A lone proline sits in a short loop among leucines and valines at this site on bovine lymphocyte antigen 6 complex locus protein G6c. All structures and outcomes described here are model predictions; none comes from an experiment.

Target sequence: DIRCHSCYKLPVLGCVDRKSCRLEPGQQCLTTHAYIGKMWVFSRLDCGTPGEPCKPAVNQTNQKGGLTYNTTCCSQDNCNS

Starting minibinder: NQDEEDEKELDPALRKKLGRKLDELVKALKSGDDKKIYSAHMNLNKALAKAFKDPKYKKAAKAIVKRSLRIVEAFDRAAKNN

Co-folded model of the target and the binder:
Amino acid sequence: DIRCHSCYKLPVLGCVDRKSCRLEPGQQCLTTHAYIGKMWVFSRLDCGTPGEPCKPAVNQTNQKGGLTYNTTCCSQDNCNS
Amino acid sequence: NQDEEDEKELDPALRKKLGRKLDELVKALKSGDDKKIYSAHMNLNKALAKAFKDPKYKKAAKAIVKRSLRIVEAFDRAAKNN
Repeated sequence: DIRCHSCYKLPVLGCVDRKSCRLEPGQQCLTTHAYIGKMWVFSRLDCGTPGEPCKPAVNQTNQKGGLTYNTTCCSQDNCNS
Repeated sequence: NQDEEDEKELDPALRKKLGRKLDELVKALKSGDDKKIYSAHMNLNKALAKAFKDPKYKKAAKAIVKRSLRIVEAFDRAAKNN
């Protein structure tokens, strides 16, 4: 079984509410970093699921002036740290 | 909801202090000033770090973290609706 870390990382606080989740077959562990401008606000670590599979992204935005997201995906045990 | 109930477990003075820091984050987000937003976010997180030192407040501190992230994400959604 492959497991991923599940938490929200925040400046100063680190990984809040750390849990471990079991990765579904065919899915990847995810890390999404969220920014306002160049300022890191939080990161989400989690397991990918069939309804929300991990999709790599660089500088993904919903619209100008909002949050910017970078997502990475990996397939090894506890690889999103 | 459960997060609101968890927040009530805080010492009243600490809950009021954290509430004021959350209000400053909301003000900063409305201003659109990245430096003010960063400062308000960092001030909130530093105060939360102190709350996390006491095991009896850990659950309440987690609830406030979640609320702060919902506030930041709501700001992002409001910009999207333009």

The binder meets the target through helices 3 and 4. Replacements are always in the binder, and the residues they touch belong to the target. Each mutant is built on and compared with the incumbent, the best design so far.

## Mutant 1

What does N45F+A79Q do, when N45 hydrogen-bonds to the target's P11 backbone and touches V12 and L13, and A79 meets Q63?

Result: Computed binding goes down sharply, so the start stays. F45 lies against L10 and P11 without the hydrogen bond, and Q79 meets K64. Losing that bond is a plausible cause, though neither replacement is isolated.

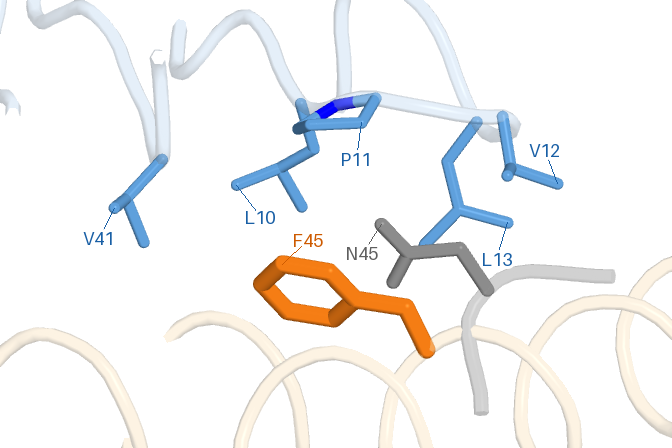
N45F near target L10, P11, V12 and L13, with the old side chain gray, the new orange and target residues blue. In every panel, a dashed line is a polar contact in that particular model; the text follows the consensus of the predictions, so the two can differ.

## Mutant 2

Binder M42 rests on P11 and V12, while D76 hydrogen-bonds to target N62, Y69 and the L67 backbone. How does M42S+D76V fare?

Result: It scores below the incumbent. The binder shifts, S42 only grazes its neighbours, and V76 meets I36, G66 and L67. Both lost packing and lost hydrogen bonds could contribute.

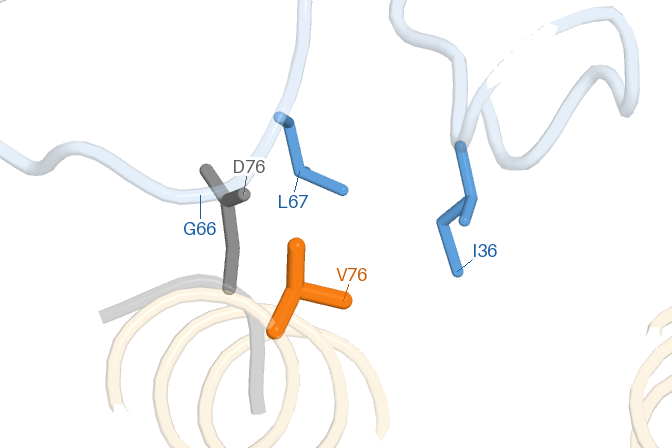
D76V near target I36, G66 and L67, with the old binder overlaid on the new pose.

## Mutant 3

What about D11P+V72I, where binder loop residue D11 has no lasting target contact and V72 touches L67?

Result: The pair is predicted to strengthen binding and is carried forward. I72 still touches L67, and the new proline finds no steady partner. Isoleucine may fill the hydrophobic space better, or proline may stiffen the loop.

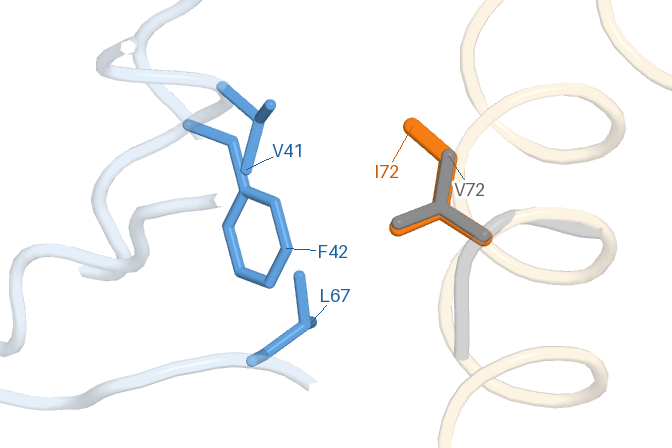
V72I beside target V41, F42 and L67.

## Mutant 4

Binder F52 leans on L13, and R77 brushes Q63. What follows from F52M+R77Y?

Result: The mutant is slightly inferior by the score and is dropped. M52 only skims L13 and V16, and Y77 has no stable contact. Flexible methionine may cover the leucine less well than a ring.

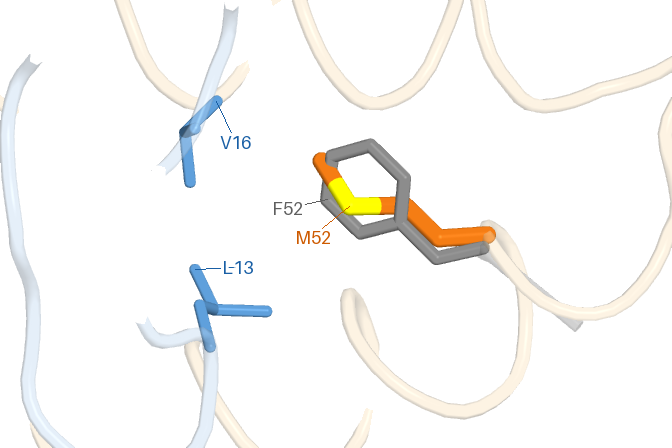
F52M beside target L13 and V16.

## Mutant 5

How does K46Y+K62R compare, given that K46 touches target V12 and K62 forms a salt bridge with D17?

Result: Computed binding hardly moves, and the incumbent stays. Y46 touches V12, while R62 keeps the bridge and adds V16, so both seem to do their predecessors' jobs.

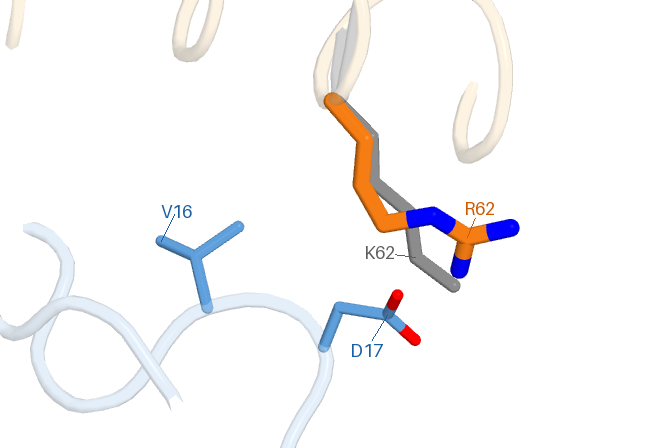
K62R beside target V16 and D17.

## Mutant 6

Binder L69 nestles among Y8, L10 and F42, and D76 hydrogen-bonds to target N62, Q63, L67 and Y69. What does L69F+D76E bring?

Result: It is predicted to bind much more weakly and is discarded. F69 keeps the same neighbours, E76 loses the bonds to Q63 and L67, and binder H41 loses its bond to V41. Either larger side chain may disturb the fit.

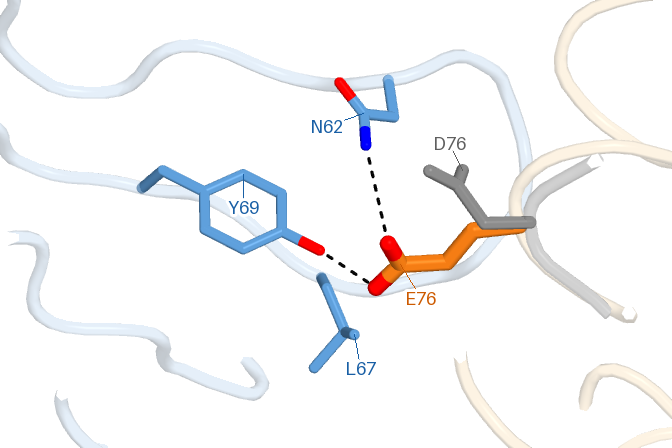
D76E near target N62, L67 and Y69, with the old binder overlaid on the new pose.

## Mutant 7

What happens when M42V+K62N replaces the methionine on target P11 and V12 and the lysine paired with D17?

Result: It scores level with the incumbent, which remains. Both shorter side chains make only glancing contact, suggesting that neither the methionine's packing nor the salt bridge is essential.

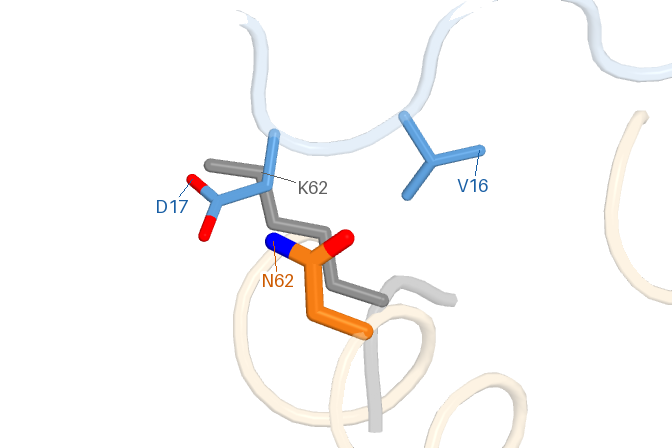
K62N beside target V16 and D17.

## Mutant 8

Binder K46 touches V12, while K66 has no regular partner. Where does K46Y+K66R land?

Result: Computed binding goes up slightly, making this the incumbent. Y46 stays on V12, and R66 forms a salt bridge with D17. Since mutant 5 carries K46Y without gain, the arginine may be responsible, but it is never tested alone.

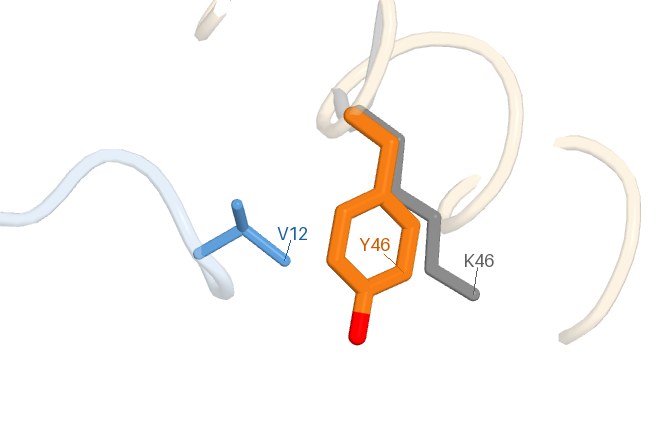
K46Y beside target V12.

## Mutant 9

What comes of A49L+K80H, when A49 scarcely reaches target V12 and L13 and K80 rests on Q63?

Result: Predicted binding is much the same, and neither is kept. L49 now presses on V12 and L13, and H80 hydrogen-bonds to the G65 backbone. Losing binder R66's salt bridge may offset these gains.

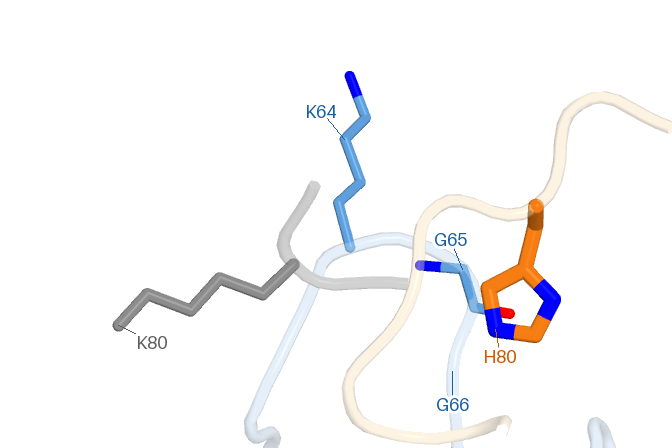
K80H near target K64, G65 and G66, with the old binder overlaid on the new pose.

## Mutant 10

Binder D34 now just grazes I36 and M39, and K80 meets Q63. How does D34W+K80L do?

Result: It roughly ties with the incumbent, which stays. W34 hardly reaches M39, and L80 keeps the Q63 contact. The large ring probably lies too near the edge to bury much surface.

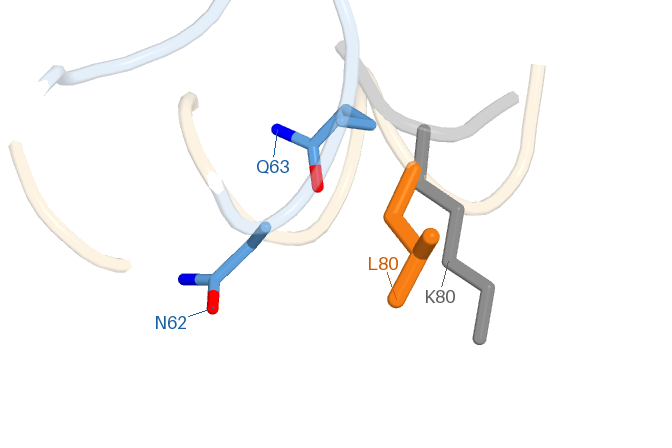
K80L beside target N62 and Q63.

## Mutant 11

Binder H41 touches P11 and hydrogen-bonds to the target's V41 backbone, while K62 pairs with D17. What does H41N+K62T change?

Result: Computed binding holds steady, so the incumbent stands. N41 loses the hydrogen bond, and T62 touches D17 without a salt bridge. Both interactions appear dispensable.

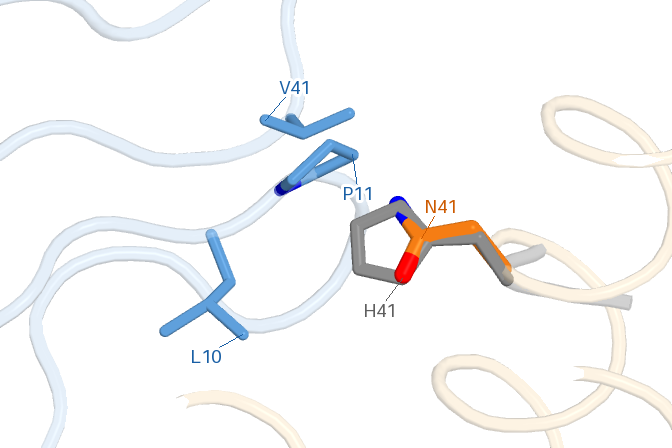
H41N beside target L10, P11 and V41.

## Mutant 12

What if D34V+K80L replaces the aspartate skimming target I36 and M39 and the lysine on Q63?

Result: The score shows no real difference, and the pair is dropped. V34 settles against I36 and M39, while L80 loses steady contact and binder R66 loses its bridge. Gains and losses may cancel.

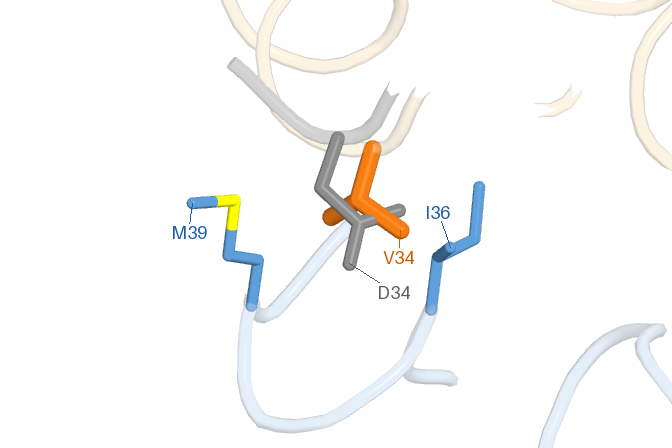
D34V beside target I36 and M39.

## Mutant 13

Binder L69 contacts Y8, L10 and F42, and F75 lies on G66. What is the effect of L69Y+F75W?

Result: It is predicted to weaken binding slightly and is set aside. The new tyrosine loses L10, while W75 adds I36, L67 and a backbone hydrogen bond to Q63. As in mutant 6, a ring may suit binder position 69 less well than leucine.

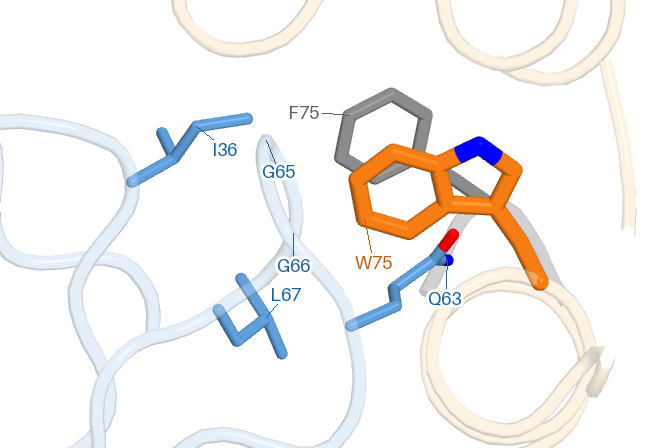
F75W among target I36, Q63, G66 and L67.

## Mutant 14

How does I37P+K80R perform, with I37 starting on target I36 and K80 on Q63?

Result: Computed binding is essentially unchanged, as is the incumbent. P37 keeps the I36 contact, and R80 brushes N59, T61, L67 and Y69. Proline may be tolerated because it falls early in helix 3.

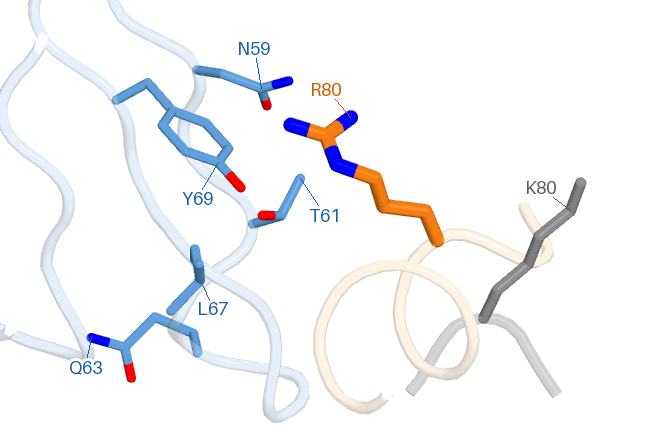
K80R near target N59, T61, Q63, L67 and Y69.

## Mutant 15

Binder H41 touches P11 and bonds to the V41 backbone, and S68 lightly meets L10. What does H41N+S68Q yield?

Result: It scores slightly above the incumbent and takes its place. N41 grazes V41 and Q68 grazes L10, while binder I72 gains V41 and R66 loses its bridge. These contacts do not clearly explain the gain.

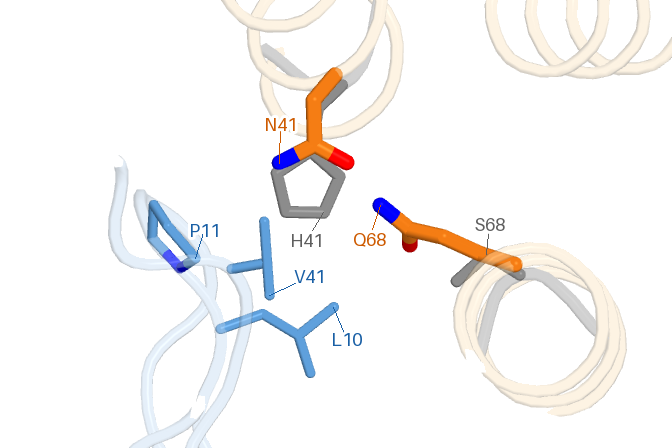
H41N+S68Q near target L10, P11 and V41.

## Mutant 16

What about F52V+N82Q, where F52 covers target L13 and the terminal N82 has no lasting contact?

Result: Computed binding goes down, and the incumbent stays. V52 still touches L13 and Q82 remains free, but binder I72 loses V41 and F42. Echoing mutant 4, the missing ring is the likelier cause.

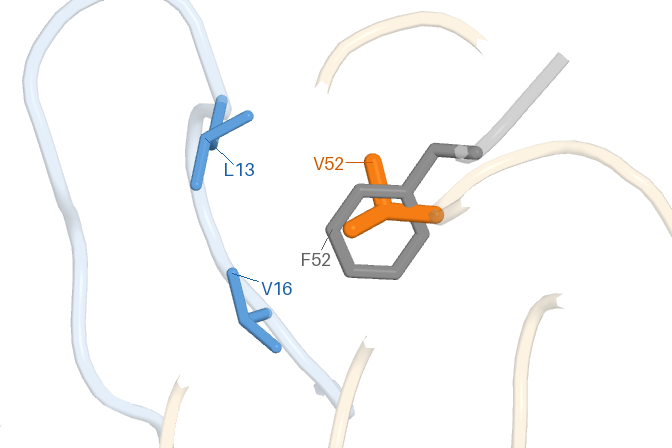
F52V beside target L13 and V16.

## Mutant 17

Binder Y38 lies against M39, and K80 against Q63. How does Y38V+K80H turn out?

Result: It is about even by the score and is not adopted. V38 keeps M39, and H80 hydrogen-bonds to target N62. A small hydrophobic side chain seems sufficient at position 38.

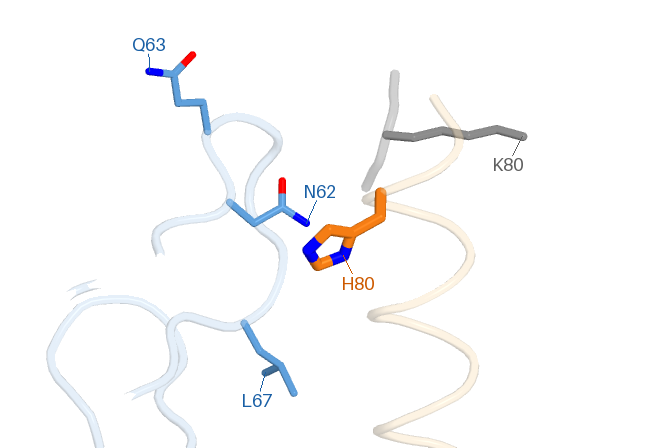
K80H near target N62, Q63 and L67.

## Mutant 18

What does I72L+F75Y do, when I72 touches target V41, F42 and L67, and F75 touches I36 and G66?

Result: Predicted binding stays about level, leaving the incumbent in place. L72 retains only F42, while Y75 lies along G65 and G66 and hydrogen-bonds to the G66 backbone, perhaps compensating.

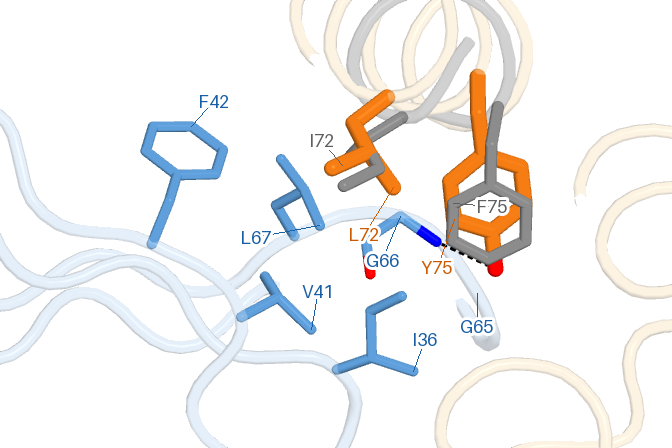
I72L+F75Y among target I36, V41, F42, G65, G66 and L67.

## Mutant 19

Binder N45 bonds to the P11 backbone beside V12 and L13, and Q68 grazes L10. Where does N45Y+Q68M rank?

Result: It scores far below the incumbent and is rejected. Y45 meets L10 and P11 and bonds to the V41 backbone instead, while M68 rests on L10. As in mutant 1, an aromatic ring removes the P11 hydrogen bond, which suggests the asparagine matters.

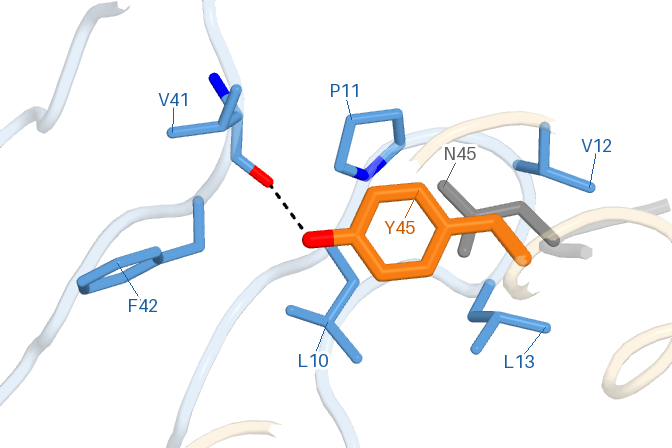
N45Y among target L10, P11, V12, L13 and V41.

## What does this target want?

The best design overall is mutant 15, which carries D11P+H41N+K46Y+K66R+S68Q+V72I. It scores far above the start, and its interface is predicted with confidence.

Final sequence: NQDEEDEKELPPALRKKLGRKLDELVKALKSGDDKKIYSANMNLNYALAKAFKDPKYKKAAKAIVRRQLRIIEAFDRAAKNN

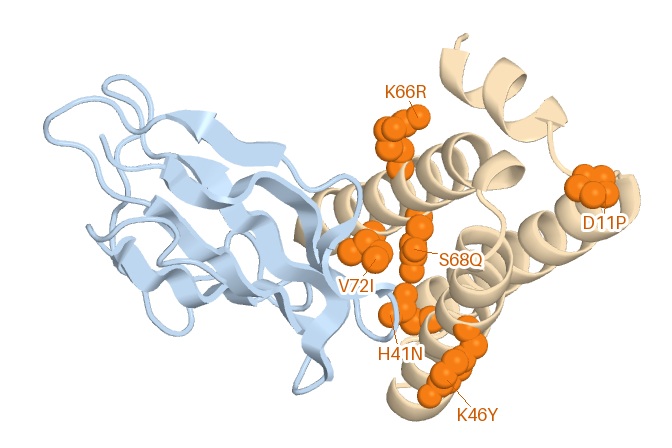
The final complex, with the target pale blue, the binder pale orange and side chains that differ from the start as orange spheres.

Because replacements come in pairs, lessons about single positions are inferences. On binder helix 3, the predictions favor a compact asparagine at 45, bonding to the target's P11 backbone, and phenylalanine at 52, covering L13. On helix 4, they favor leucine at 69 against Y8 and F42, a branched hydrophobe such as isoleucine at 72 against V41, F42 and L67, an aromatic ring at 75 over G66, and aspartate at 76, bonding to target L67 and Y69.

Binder positions 34, 37, 38, 41, 62 and 80 appear tolerant, and salt bridges to target D17 seem optional. The predictions argue against aromatic rings at binder positions 45 and 69, methionine or valine at 52, and valine or the longer glutamate at 76.